# Nanobody side-chain swaps against a Luteitalea DUF503 family protein

The target is a DUF503 family protein from Luteitalea sp.

Target sequence: MTQLQELLERCREQLHAVPGVTGTGLGLKQGTTSDIVICVFVRPSTDVTKVKEVVEALVGTDRVEIQAMDTPEGSSSLPPTDDR

Starting nanobody, numbered sequentially along the chain: QVQLVESGGGLVQVGGSLRLSCVVSGSVSTLPYVGWYRQAPGKRREMVADILLYAPPRYAGSVKGRFTISRDNAKKTSYLQMNNVKPEDTGVYYCRLLYGGDYWGQGTQVTVSS

All structures and binding effects here are computed, with a model rating each interface, and none is measured.

## Trial 1: proline 32 to alanine, glycine 100 to tyrosine

The starting design is the first template. Its CDR1 Pro32 rests on target Ala57 and Leu58, while the backbone of CDR3 Gly100 hydrogen-bonds to both and to target Arg63.

Predicted binding is essentially unchanged, so the template stays. Ala32 only grazes target Ala57. Tyr100 lies against target Glu56, Ala57 and Gly60 but keeps only the bond to Ala57. Gains and losses may cancel.

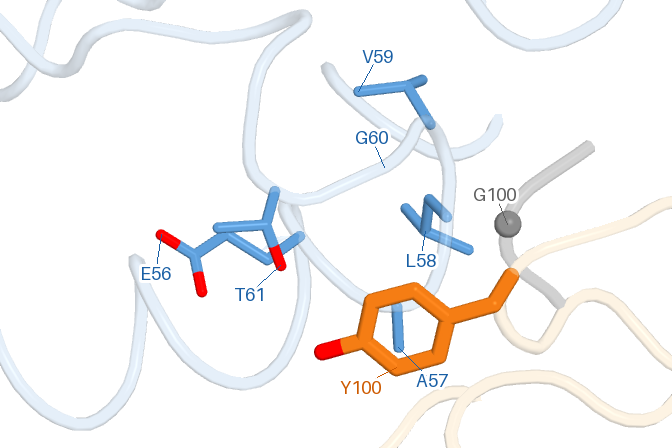
Glycine 100 to tyrosine near target Glu56, Ala57 and Gly60, with the old residue gray, the new one orange and the target blue. In every panel, a dashed line is a polar contact in that particular model; a bond that most other predictions lack is treated as absent in the text.

## Trial 2: tyrosine 33 to arginine, tyrosine 54 to proline

Binder Tyr33 sits against target Gln14. In CDR2, Tyr54 covers target Lys50, Glu53 and Val54 and hydrogen-bonds to Glu53.

The pair is predicted to impair binding severely, leaving no reliable pose. Both aromatic rings are gone, and either loss could be responsible.

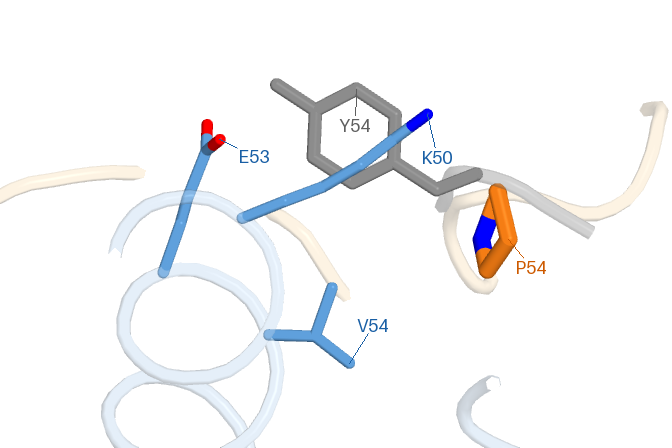
Tyrosine 54 to proline beside target Lys50, Glu53 and Val54.

## Trial 3: tyrosine 99 to proline, glycine 100 to tyrosine

Binder Tyr99 brushes target Ala57 and Leu58, next to Gly100 and its backbone bonds.

The predicted effect is strongly negative, and the model cannot place the binder with confidence. Tyr100 is tolerated in trial 1, so suspicion falls on proline restricting the loop, alone or in combination.

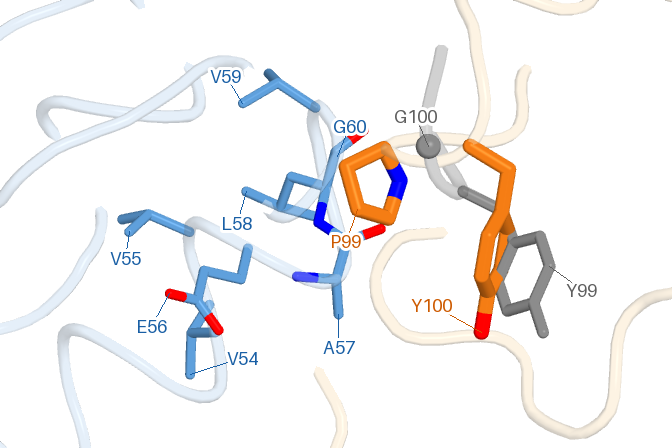
Tyrosine 99 to proline and glycine 100 to tyrosine, overlaid on the template's pose near target Ala57 and Leu58.

## Trial 4: leucine 52 to phenylalanine, leucine 53 to glutamate

In CDR2, Leu52 nestles against target Ala17, Val18 and Leu58, and Leu53 touches target Val54.

Predicted binding is sharply reduced, with no trustworthy pose. A larger ring may crowd this hydrophobic patch, or a negative charge may suit it poorly.

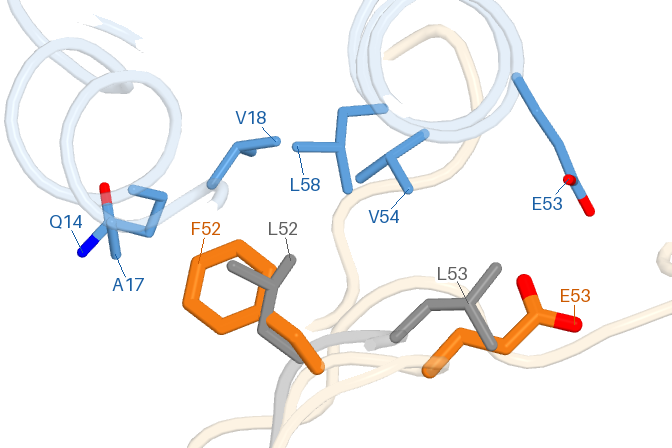
Leucine 52 to phenylalanine and leucine 53 to glutamate, overlaid on the template's pose near target Ala17, Val18, Val54 and Leu58.

## Trial 5: arginine 58 to leucine

Binder Arg58, in CDR2, makes only glancing contact with target Glu13, Gln14 and Ala17.

This swap is expected to reduce affinity greatly, and the docking becomes uncertain. Such light contacts hardly explain that, though losing a positive charge near target Glu13 may matter.

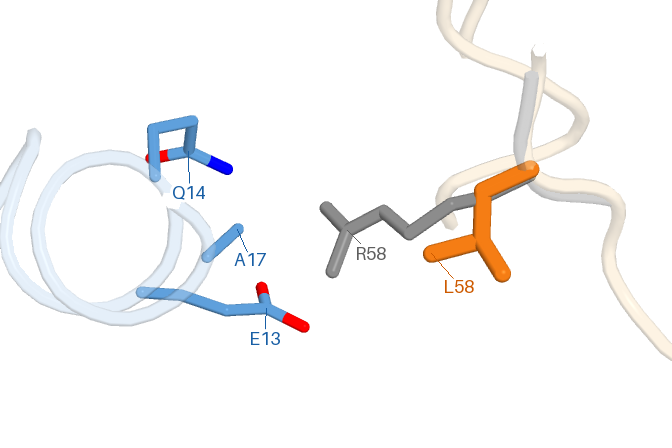
Arginine 58 to leucine, overlaid on the template's pose by target Glu13, Gln14 and Ala17.

## Trial 6: leucine 98 to tryptophan

CDR3 Leu98 fits among target Cys11, Gln14 and Leu58.

The variant is far inferior by the score and has no dependable pose. A space that suits leucine is probably too tight for an indole ring.

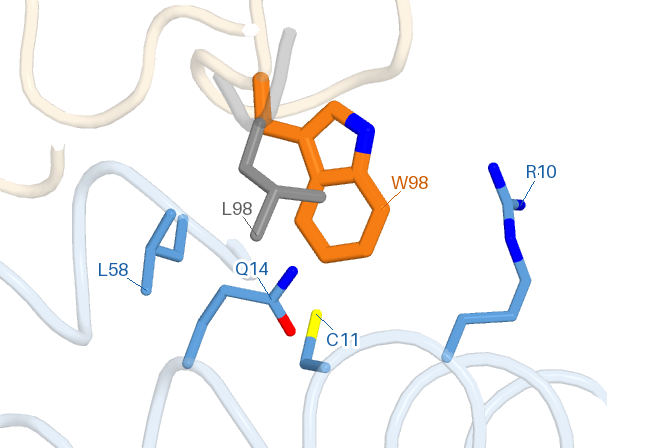
Leucine 98 to tryptophan among target Cys11, Gln14 and Leu58.

## Trial 7: alanine 55 to phenylalanine

CDR2 Ala55 just reaches target Ala17.

Predicted binding stays about level, and the swap is not kept. Phe55 meets target Val18, Pro19 and Lys50, while binder Leu53 leaves target Val54. There seems to be room here, but the extra packing brings no net gain.

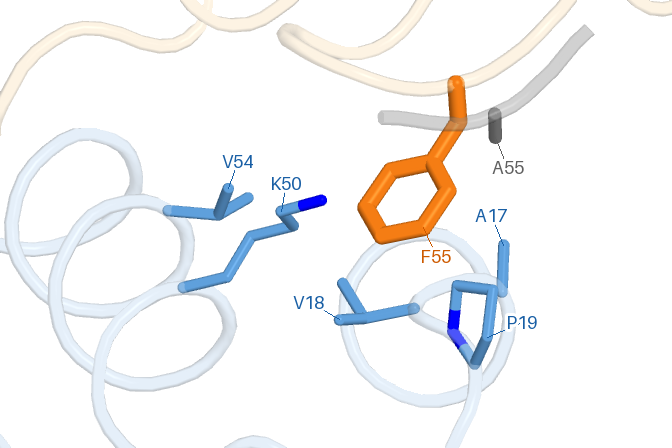
Alanine 55 to phenylalanine near target Val18, Pro19 and Lys50.

## Trial 8: threonine 30 to tyrosine, tyrosine 99 to phenylalanine

CDR1 Thr30 has no consistent target contact, and CDR3 Tyr99 skims target Ala57 and Leu58.

Together the swaps are expected to enhance affinity, and both enter the template. Tyr30 now lightly touches target Ala57, and Phe99 keeps the same faint contacts. These small changes neither explain the gain nor show which swap supplies it.

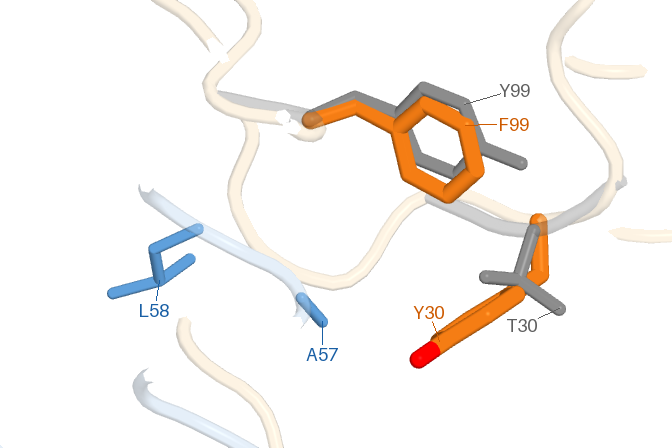
Threonine 30 to tyrosine and tyrosine 99 to phenylalanine beside target Ala57 and Leu58.

## Trial 9: tyrosine 33 to histidine, tyrosine 54 to serine

Binder Tyr33 leans on target Gln14, and binder Tyr54 spans target Lys50, Glu53 and Val54.

Predicted binding is heavily reduced, and no convincing pose emerges. Histidine keeps a ring and serine a hydroxyl, but these smaller residues probably cannot cover the same surface. Their separate effects are unknown.

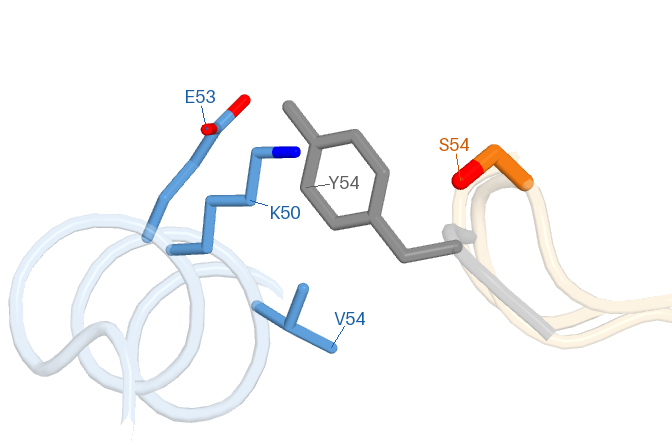
Tyrosine 54 to serine, overlaid on the template's pose by target Lys50, Glu53 and Val54.

## Trial 10: aspartate 102 to glutamate

CDR3 Asp102 forms a salt bridge with target Arg10.

Predicted binding is improved, and Glu102 is carried forward. It keeps the bridge and also lies against target Arg10, plausibly thanks to its extra methylene. Elsewhere, binder Arg58 gains a salt bridge to target Glu13 and framework Tyr37 loses its hydrogen bond to target Gln14, so the benefit may not be purely local.

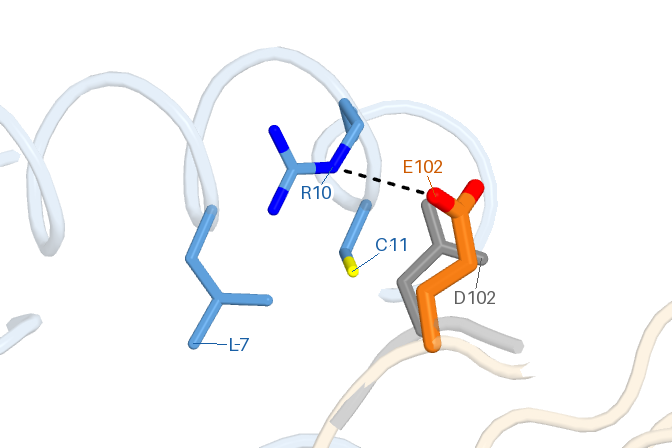
Aspartate 102 to glutamate near target Leu7, Arg10 and Cys11.

## Trial 11: glycine 100 to glutamine

Binder Gly100 bonds through its backbone to target Ala57, Leu58 and Arg63.

The predicted effect is roughly neutral, so glycine stays. Gln100 preserves those bonds and adds contact with target Gly60. The backbone appears to do the useful work here.

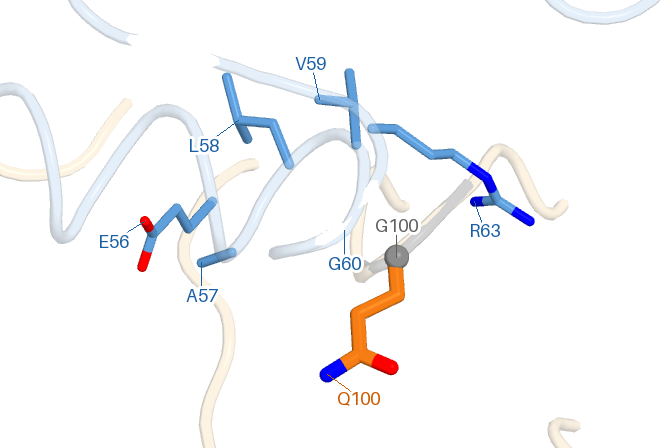
Glycine 100 to glutamine near target Ala57, Leu58, Gly60 and Arg63.

## Trial 12: arginine 58 to tyrosine, glycine 100 to valine

Binder Arg58 now pairs with target Glu13, and Gly100 holds its backbone bonds to target Ala57, Leu58 and Arg63.

By the score this variant is much inferior, and its placement is unreliable. Losing the arginine could be enough, as in trial 5, although a beta-branched valine might also strain the loop.

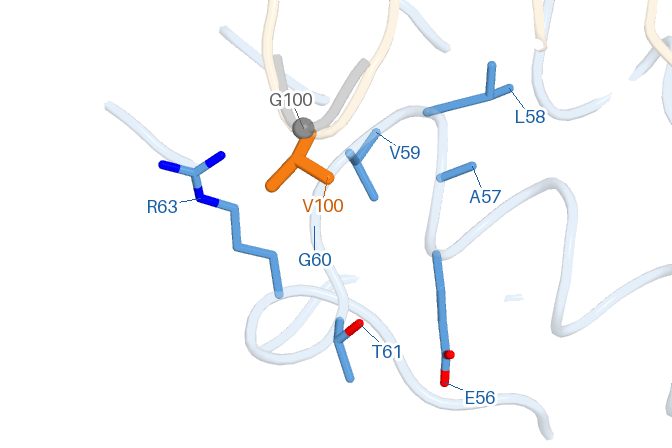
Glycine 100 to valine, overlaid on the template's pose near target Ala57, Leu58 and Arg63.

## Trial 13: alanine 55 to glutamine

Binder Ala55 has only its marginal contact with target Ala17.

The swap is predicted to improve binding and joins the template. Gln55 settles against target Pro19, while binder Leu53 loses contact with target Val54. Phenylalanine also reached Pro19, without benefit on an earlier template, so that contact is not the whole explanation. A flexible, polar side chain may suit this edge better.

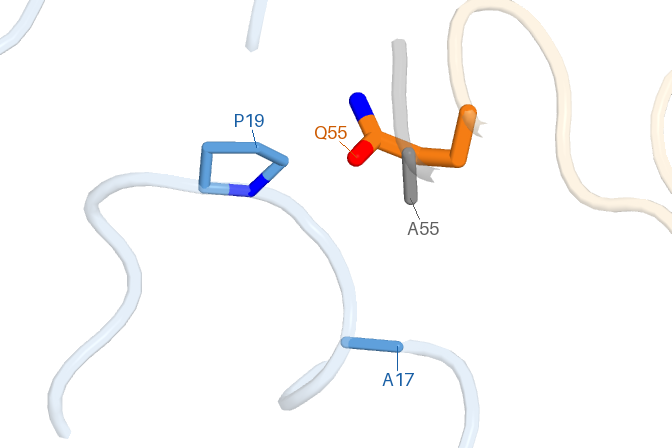
Alanine 55 to glutamine beside target Ala17 and Pro19.

## Trial 14: tyrosine 33 to arginine

Binder Tyr33, which rests on target Gln14, is now changed alone.

The predicted effect is severely negative, with no credible pose. This swap could therefore account for trial 2 by itself. Arginine probably cannot reproduce the packing of the tyrosine ring.

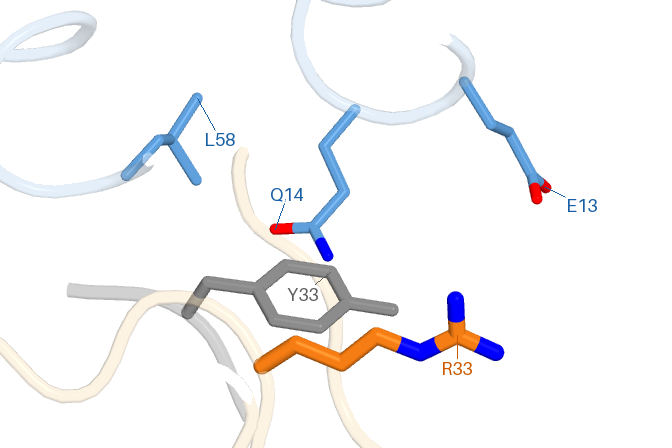
Tyrosine 33 to arginine near target Glu13, Gln14 and Leu58.

## Trial 15: glycine 101 to proline

CDR3 Gly101 makes a backbone-to-backbone hydrogen bond with target Leu58.

Proline is expected to reduce affinity drastically, and the model finds no firm pose. It lacks an amide hydrogen and restricts backbone angles, either of which could break that bond.

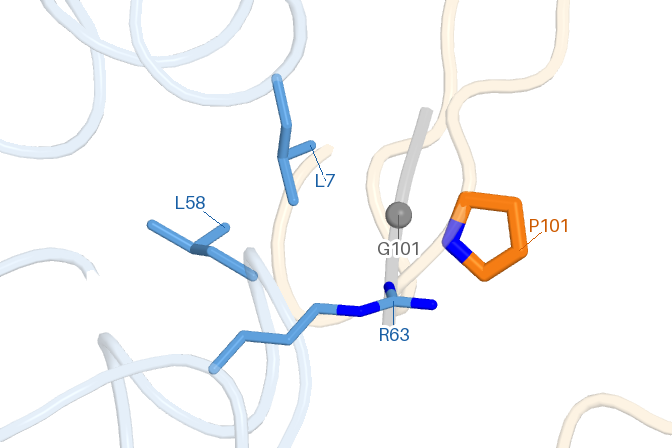
Glycine 101 to proline near target Leu7, Leu58 and Arg63.

## Trial 16: arginine 96 to glutamate

CDR3 Arg96 hydrogen-bonds to target Gln14 and to the backbone of target Arg10.

Predicted binding is greatly reduced. Glu96 loses both bonds and merely grazes target Gln14, which gains a bond from binder Tyr33. Glutamate is likely too short, and it cannot donate a hydrogen bond to a backbone carbonyl.

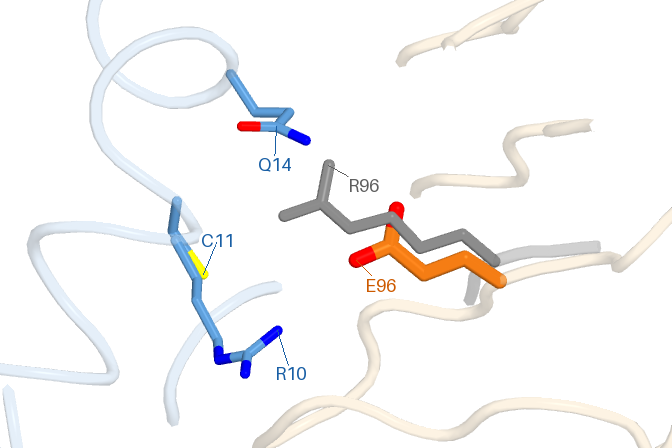
Arginine 96 to glutamate near target Arg10, Cys11 and Gln14.

## Trial 17: tyrosine 30 to leucine

Binder Tyr30 lightly touches target Ala57.

Leucine is predicted to impair binding and makes no lasting target contact. This suggests the tyrosine contributes to the gain in trial 8, although so faint a contact is a thin explanation.

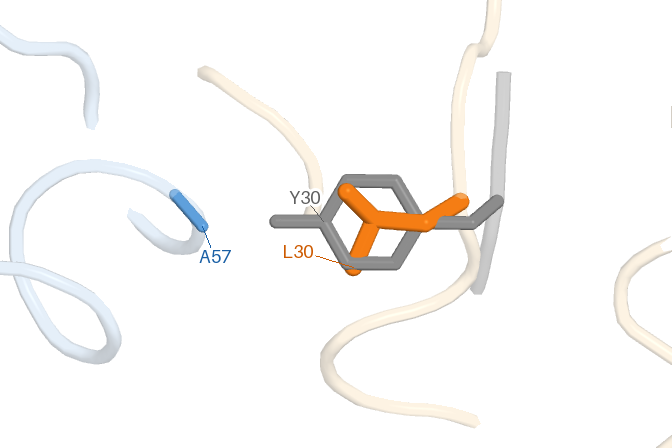
Tyrosine 30 to leucine near target Ala57.

## Trial 18: tyrosine 30 to tryptophan, leucine 52 to tryptophan

Binder Tyr30 skirts target Ala57, while binder Leu52 sits against target Ala17, Val18 and Leu58.

The pair is far inferior by the score and yields no well-defined pose. Crowding at position 52 would fit trial 4 too, but neither trial isolates that position.

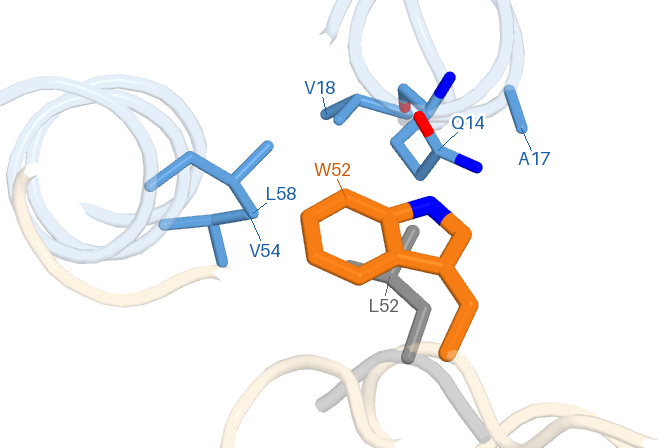
Leucine 52 to tryptophan near target Ala17, Val18 and Leu58.

## The final design and what the target wants

The best design is the template from trial 13, carrying Tyr30, Gln55, Phe99 and Glu102. Its predicted binding is much improved over the start, and its interface is modelled with confidence.

Final sequence: QVQLVESGGGLVQVGGSLRLSCVVSGSVSYLPYVGWYRQAPGKRREMVADILLYQPPRYAGSVKGRFTISRDNAKKTSYLQMNNVKPEDTGVYYCRLLFGGEYWGQGTQVTVSS

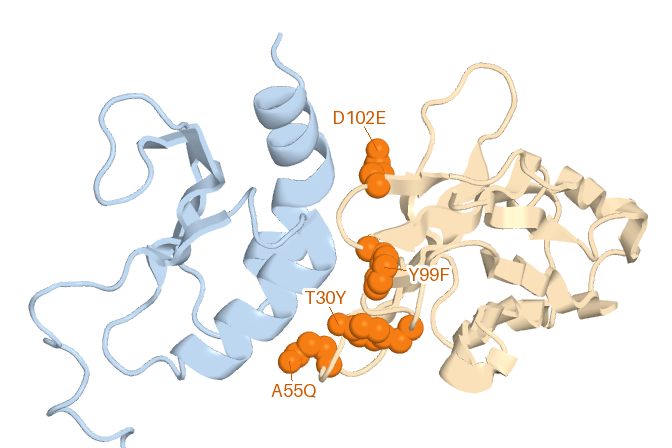
The whole final complex, with the target pale blue, the binder pale orange and the changed side chains as orange spheres.

The predictions favor a snug hydrophobic center around target Leu58, with leucine at binder positions 52 and 98 and Pro32 alongside. They favor tyrosine at binder 33, against target Gln14, and at binder 54, over target Lys50, Glu53 and Val54, though the latter is never changed alone.

The favored polar contacts are binder Arg96 to target Gln14 and the Arg10 backbone, binder Arg58 to target Glu13, and binder Glu102 to target Arg10. Binder positions 100 and 101 should keep their backbone free to bond around target Leu58. Glycine suits both, and glutamine is tolerated at 100. At the edges, the predictions favor binder Gln55 by target Pro19 and Tyr30 near target Ala57, with Phe99 unproven on its own.

They argue against bulky rings at binder 98 and probably 52, proline at 101 and probably 99, and replacing Tyr33, Arg58 or Arg96.